# Nanobody variants against human glutathione S-transferase P

The target was the C-terminal domain of human glutathione S-transferase P.

Target sequence: DQQEAALVDMVNDGVEDLRCKYISLIYTNYEAGKDDYVKALPGQLKPFETLLSQNQGGKTFIVGDQISFADYNLLDLLLIHEVLAPGCLDAFPLLSAYVGRLSARPKLKAFLASPEYVNLPI

Starting nanobody, numbered sequentially along the chain: QLQLVESGGGLVQAGGSMRLSCAASGSIAGYLMGWHRQAPGKQRELVAAIERRATIYDDSVKGRFTISRDNTKNTVYLQMNSLKVEDTAVYYCARLVSPERQEFYWGQGTQVTVSS

In silico complex, binder last:
Amino acid sequence: DQQEAALVDMVNDGVEDLRCKYISLIYTNYEAGKDDYVKALPGQLKPFETLLSQNQGGKTFIVGDQISFADYNLLDLLLIHEVLAPGCLDAFPLLSAYVGRLSARPKLKAFLASPEYVNLPI
Amino acid sequence: QLQLVESGGGLVQAGGSMRLSCAASGSIAGYLMGWHRQAPGKQRELVAAIERRATIYDDSVKGRFTISRDNTKNTVYLQMNSLKVEDTAVYYCARLVSPERQEFYWGQGTQVTVSS
Repeated sequence: DQQEAALVDMVNDGVEDLRCKYISLIYTNYEAGKDDYVKALPGQLKPFETLLSQNQGGKTFIVGDQISFADYNLLDLLLIHEVLAPGCLDAFPLLSAYVGRLSARPKLKAFLASPEYVNLPI
Repeated sequence: QLQLVESGGGLVQAGGSMRLSCAASGSIAGYLMGWHRQAPGKQRELVAAIERRATIYDDSVKGRFTISRDNTKNTVYLQMNSLKVEDTAVYYCARLVSPERQEFYWGQGTQVTVSS
């Protein structure tokens, strides 16, 4: 689906944008910048909560009714941020449920740990 | 213990190009990797970093340098174009170990000298 492919690309671009900020924090400003980063994090996550709410009430996937690379990328992004800032998803019920739902899928969980995922050029 | 070995450095004229490689003795997939440089008498500074597809660059190299990785070869690359004398430095590869402790594995470095 051409329209769904465009939405997947948009989500992946948004995930990449936040990941770039994460990398910048880690490499260039962790000690001085972590508190401000975490304080700003809800504003950075809210667009994903909104996008999720606009797709079948947030009960399926980030785009469409089938899992895509956008879900995999978004899940990975959310997981690394829960490590950085435990509880950062508490204010976002759809993202919280989404992480729980997707993390419980045996195929996705196995894929995220697999050499195929770890070795993807994306 | 992970080892990182940089190669590809040397002498190049200003305006020229050079590609650095960083071979890791273990997996780099899924890890935050980066290139840093240290000019004589200066502090080590970030040049470029990559995690998954996300990349960041120091403003002084943006548009001229490209970081990339080949996870099947456990190798990170830095393509350096339009080199300037100011790019002269020892270039180090790094892999993040602990963001909380700011711990990295570092390579030994490779010298890049840009002549005018």

All structures and binding effects here were computed, and would need experiments to confirm them.

## CDR3 beside target Ile26

The first variant changed binder glutamine 102 to leucine. In CDR3, Gln102 had hydrogen-bonded to the backbone of target Ile26 and rested against target Tyr30. With this edit, the binder was predicted to hold the target less tightly. No reliable bound arrangement emerged, though leucine's inability to form a side-chain hydrogen bond offered a plausible reason. The starting sequence remained the working design.

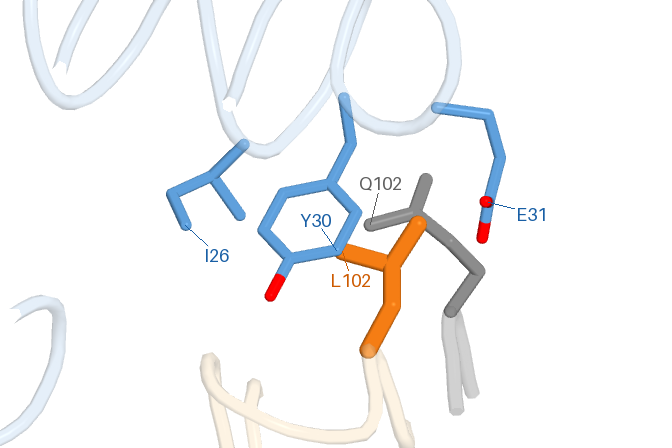
Binder glutamine 102 to leucine, with the old side chain in gray, the new one in orange, and target Ile26, Tyr30 and Glu31 in blue. Each close-up shows one of several predicted models, with close polar atoms joined by dashes; the text counts only contacts that most of the models share.

## CDR2 and CDR3 along the target helices

The next edit was binder glutamate 51 to tyrosine, in CDR2, where Glu51 had touched target Ile23. It left the nanobody a stronger binder in the prediction. Tyr51 lay against target Arg19, Tyr22, Ile23 and Ile80 and hydrogen-bonded to Asp76. The ring probably filled a largely nonpolar recess, while its hydroxyl suited an acidic partner that glutamate would repel. Tyr51 entered the working design.

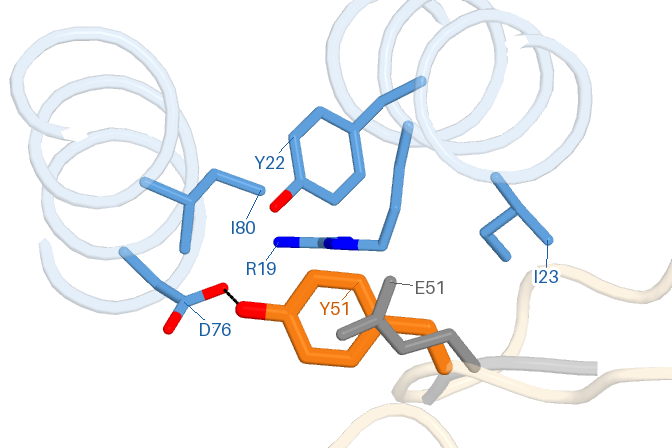
Binder glutamate 51 to tyrosine, among target Arg19, Tyr22, Ile23, Asp76 and Ile80.

Binder glutamate 100 to isoleucine was examined next. In CDR3, Glu100 had only grazed target Tyr30 and Val83. Predicted binding was probably diminished. Ile100 made a hydrogen bond through its backbone to target Tyr30. Some contacts appeared elsewhere, but binder Gln102 lost its bond to target Ile26, and binder Arg53 left target Ile122. Those losses may have outweighed the gains, and the edit was not kept.

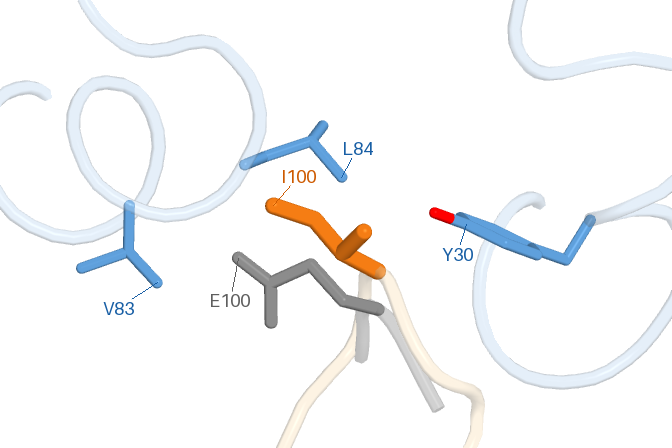
Binder glutamate 100 to isoleucine, near target Tyr30, Val83 and Leu84.

Binder arginine 53 to valine replaced a CDR2 residue that had leaned on target Ile122. My read of the prediction was no real difference in affinity. Val53 still met Ile122 and also reached target Glu16, suggesting that a short nonpolar side chain could serve here. Elsewhere, added packing may have offset the loss of binder Arg52's salt bridge and Gln102's hydrogen bond. The working design kept Arg53.

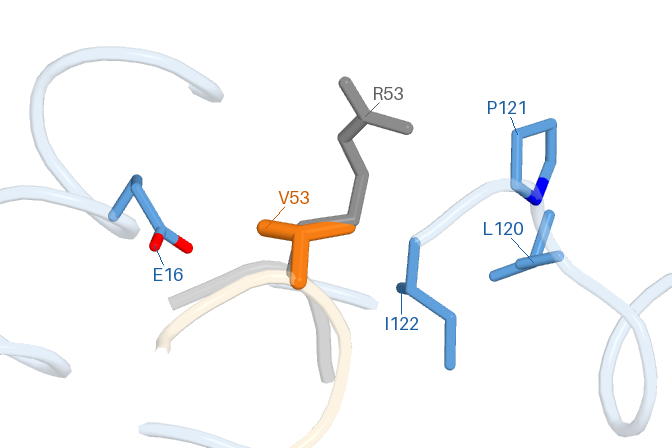
Binder arginine 53 to valine, with target Glu16, Leu120, Pro121 and Ile122.

The neighboring edit, binder arginine 52 to glycine, removed a side chain that had touched target Arg19, Asp76 and Tyr117 and formed a salt bridge with Asp76. When it was made, computed binding stayed put. Gly52 only brushed target Arg19, Pro121 and Ile122, while binder Arg69 gained a hydrogen bond to the Ile122 backbone. Arg52 had sat close to the positive charge of target Arg19, so relief from repulsion may have balanced the lost salt bridge. Arg52 was retained.

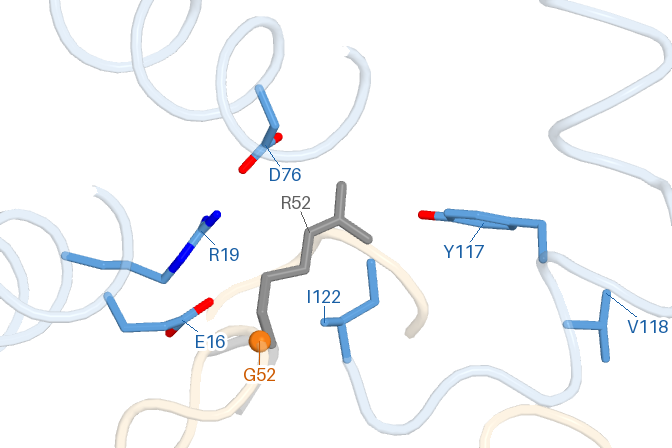
Binder arginine 52 to glycine, with target residues including Arg19, Asp76, Tyr117 and Ile122.

Binder isoleucine 56 to threonine altered a CDR2 contact with target Ile23 and Ser24. On this prediction, the edit made binding weaker. The variant could not be placed on the target with confidence, leaving no new contacts to interpret. Threonine, being smaller and more polar, presumably covered the nonpolar Ile23 less well. Ile56 stayed.

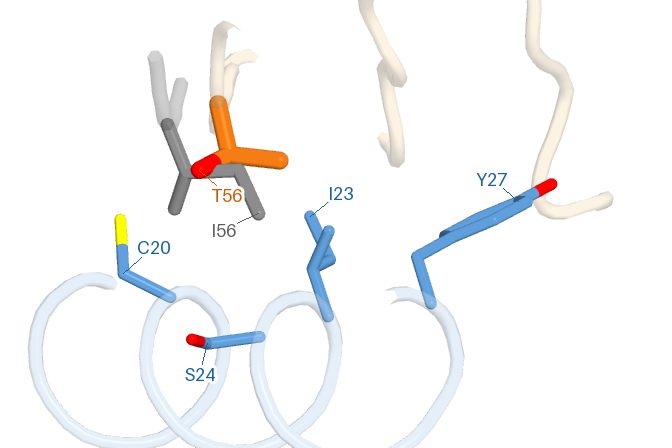
Binder isoleucine 56 to threonine, beside target Cys20, Ile23, Ser24 and Tyr27.

Binder tyrosine 51 to alanine removed the side chain that had contacted target Arg19, Tyr22, Ile23 and Ile80 and bonded to Asp76. With alanine there, the modelled binder appeared to bind far less tightly. No dependable complex was found. A methyl group could probably neither fill the recess nor replace the hydrogen bond, and the working design kept Tyr51.

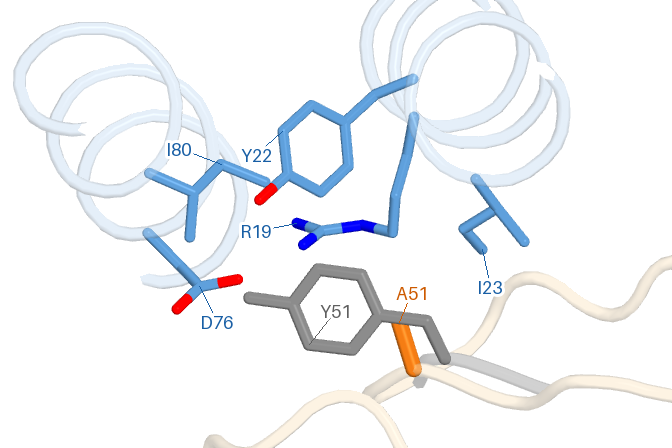
Binder tyrosine 51 to alanine, among target Arg19, Tyr22, Ile23, Asp76 and Ile80.

## CDR1 and CDR2 facing target Tyr27 and Arg19

In CDR1, binder leucine 32 to serine replaced a residue that had lain against target Ile23, Ile26 and Tyr27. The edit left the nanobody a far stronger predicted binder. Ser32 both touched and hydrogen-bonded to target Tyr27, which binder Ile56 now reached as well, although binder Pro99 lost a backbone hydrogen bond to target Tyr30. The smaller residue may have given Tyr27 room to settle while supplying a polar partner, something leucine could not offer. Ser32 joined Tyr51 in the working design.

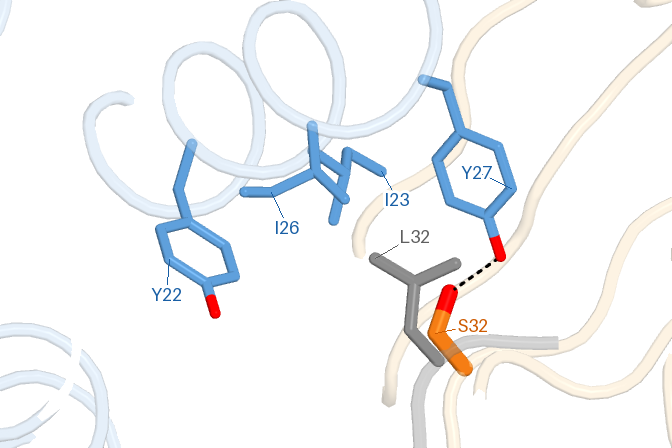
Binder leucine 32 to serine, facing target Tyr22, Ile23, Ile26 and Tyr27.

Binder arginine 52 to glycine was then tried with Ser32 present. Arg52 had still bridged to target Asp76 and touched Arg19 and Tyr117. Predicted binding was essentially unaffected. Gly52 made only glancing contact, but binder Arg53 gained a backbone hydrogen bond to target Glu16 and contact with Pro121, and binder Arg69 bonded to the backbone of target Ile122. These adjustments, along with the relieved repulsion, may have compensated. The edit was not carried forward.

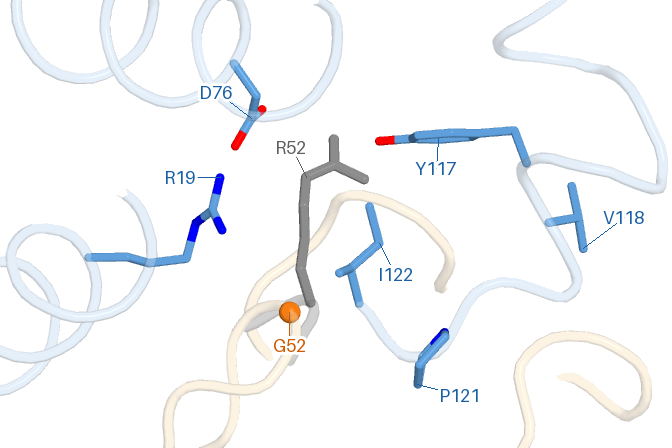
Binder arginine 52 to glycine, near target Arg19, Asp76, Tyr117, Val118, Pro121 and Ile122.

## CDR3 around target Tyr30

Binder glutamine 102 to arginine changed the residue that had bonded to the backbone of target Ile26 and touched Tyr30. I read the computed affinity as about the same. Arg102 preserved both interactions and added a hydrogen bond to the backbone of target Tyr27, so it seemed able to stand in as a long, flexible donor. Among other shifts, binder His36 and Leu96 lost contact with target Tyr27 and Ile26 respectively, perhaps cancelling any gain. Gln102 stayed.

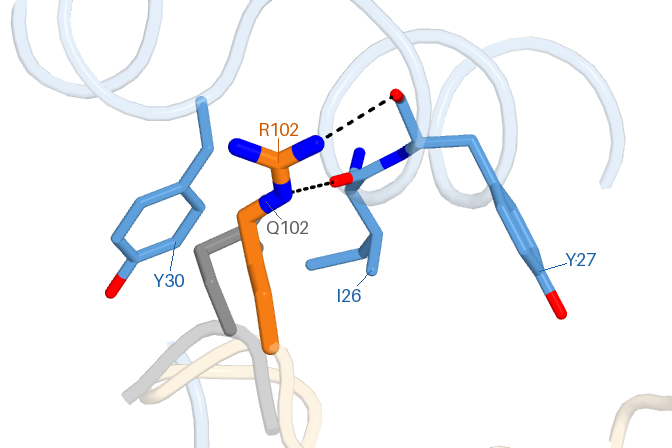
Binder glutamine 102 to arginine, beside target Ile26, Tyr27 and Tyr30.

Binder glutamine 102 to glycine removed the side chain that had met target Ile26 and Tyr30. When this edit was made, predicted binding went down. Gly102 had no consistent contact with the target, and contacts around CDR2 were rearranged. The lost hydrogen bond and Tyr30 contact were the likeliest cause, and the working design was unchanged.

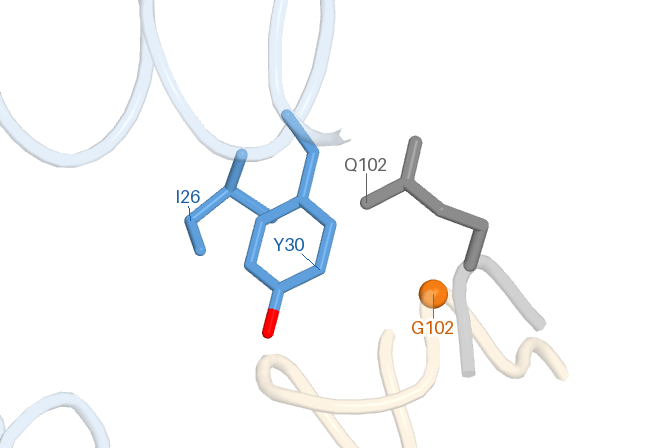
Binder glutamine 102 to glycine, beside target Ile26 and Tyr30.

Binder glutamine 102 to tyrosine put a ring where the glutamine had engaged the target's Ile26 backbone and Tyr30. On this prediction, binding became weaker. Tyr102 rested on target Ile26 and bonded to the backbone of Tyr27, but reproduced neither of glutamine's interactions. Taken with the other variants here, this suggested that bulk or a hydrogen bond to a different partner was not enough. Gln102 was kept.

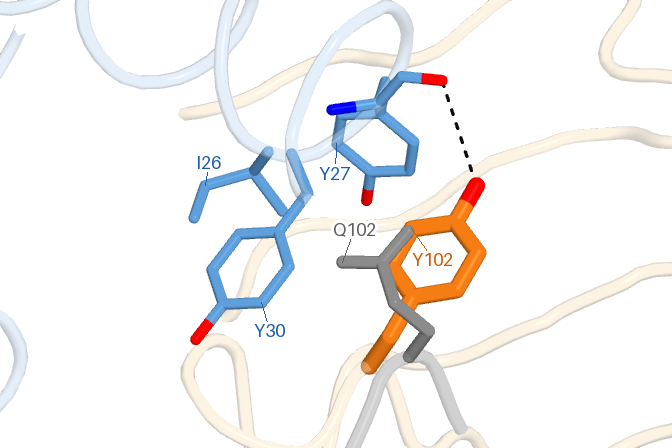
Binder glutamine 102 to tyrosine, beside target Ile26, Tyr27 and Tyr30.

Binder glutamate 100 to isoleucine came up again, now in the working design carrying Ser32. Glu100 had still only skimmed target Tyr30 and Val83. With the edit, the binder was predicted to bind more tightly. Ile100 now nestled against target Val83 and Leu84, a nonpolar patch likely to suit it better than a carboxylate. Binder Asn71 lost a hydrogen bond to the backbone of target Val118, but binder Gln102 kept its bond. Only Ser32 distinguished this variant from the earlier Ile100 variant, so it may have seated the binder in a way that brought the patch within reach. Ile100 was carried forward.

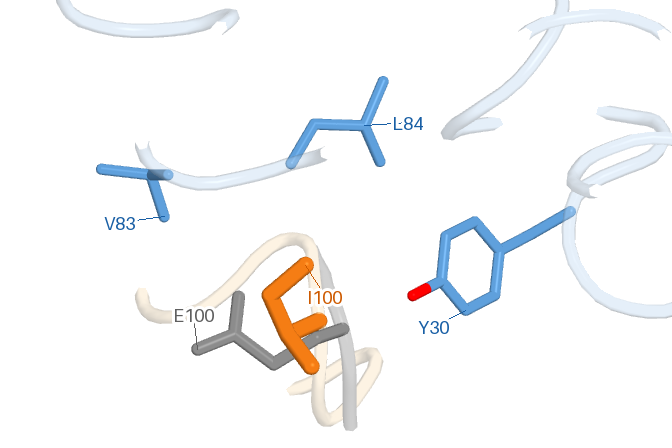
Binder glutamate 100 to isoleucine, with target Tyr30, Val83 and Leu84.

## CDR2 around target Asp76

Binder tyrosine 51 to serine exchanged one hydroxyl-bearing residue for another. Tyr51 had bonded to target Asp76 while lying among Arg19, Tyr22, Ile23 and Ile80. The edit left a far weaker predicted binder, with no trustworthy placement on the target. As with alanine, the side chain was probably too short to fill the recess or reach Asp76. Tyr51 stayed.

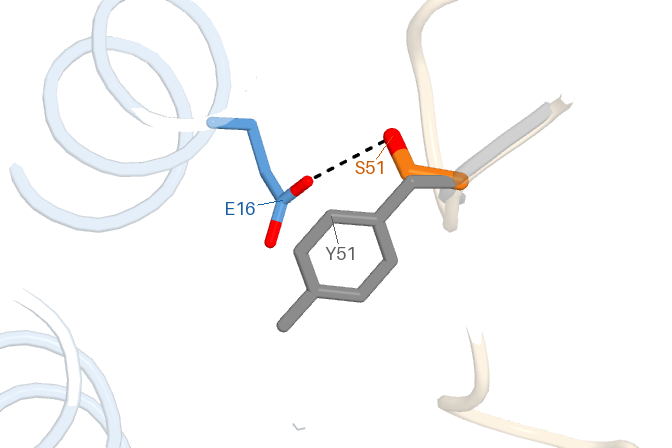
Binder tyrosine 51 to serine, with target Glu16 drawn and the earlier binder superimposed on the variant.

Binder arginine 52 to glycine was examined with Ile100 in place. Arg52 had retained its salt bridge to target Asp76 and its contacts with Arg19 and Tyr117. Computed binding was again about unchanged. Gly52 held no steady contact, consistent with arginine's attractions and repulsion having roughly cancelled. The working design kept Arg52.

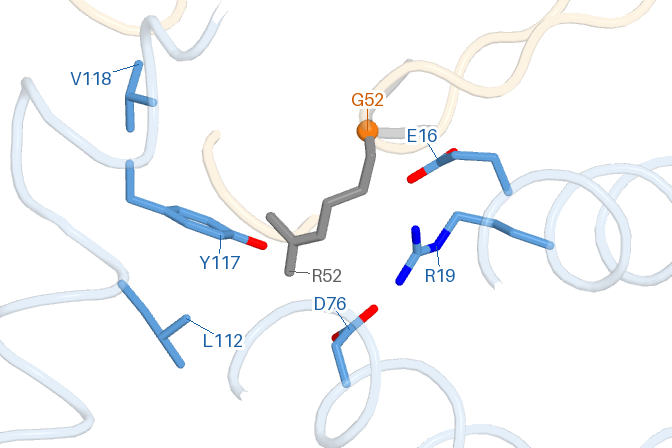
Binder arginine 52 to glycine, with target residues including Arg19, Asp76 and Tyr117.

## The whole interface

The best design combined leucine 32 to serine, glutamate 51 to tyrosine and glutamate 100 to isoleucine. It was predicted to bind far better than the start, with moderate confidence in the modelled interface.

Final sequence: QLQLVESGGGLVQAGGSMRLSCAASGSIAGYSMGWHRQAPGKQRELVAAIYRRATIYDDSVKGRFTISRDNTKNTVYLQMNSLKVEDTAVYYCARLVSPIRQEFYWGQGTQVTVSS

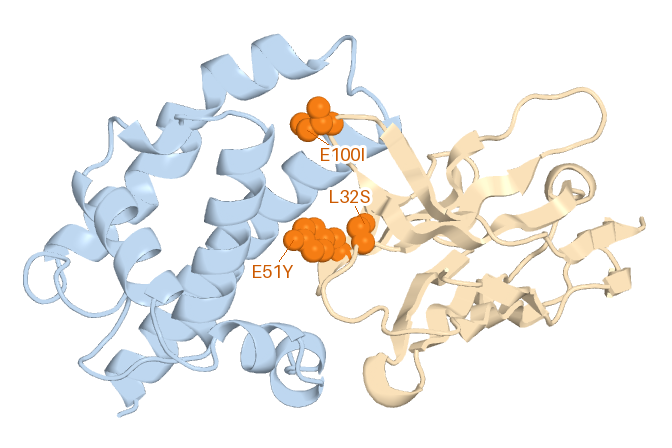
The final complex, with the target in pale blue, the binder in pale orange, and the changed side chains Ser32, Tyr51 and Ile100 as orange spheres.

The predictions favored a binder that covered the target helix bearing Arg19, Ile23, Ile26 and Tyr27. At binder position 51 they favored tyrosine, with its ring against target Tyr22, Ile23 and Ile80 and its hydroxyl at Asp76. At position 32 they favored small, polar serine over leucine as a partner for target Tyr27, which binder His36, Leu46, Ala49, Ile56 and Phe104 also surrounded. Nonpolar isoleucine was preferred at binder position 56, and at 100 against target Val83 and Leu84, though the latter helped only once Ser32 was present. Binder position 102 did best with glutamine or arginine, flexible donors able to reach the target's Ile26 backbone while touching Tyr30.

Binder positions 52 and 53 were more forgiving, accepting glycine and valine respectively. The predictions argued against glutamate or small residues at 51, threonine at 56, and leucine, glycine or tyrosine at 102.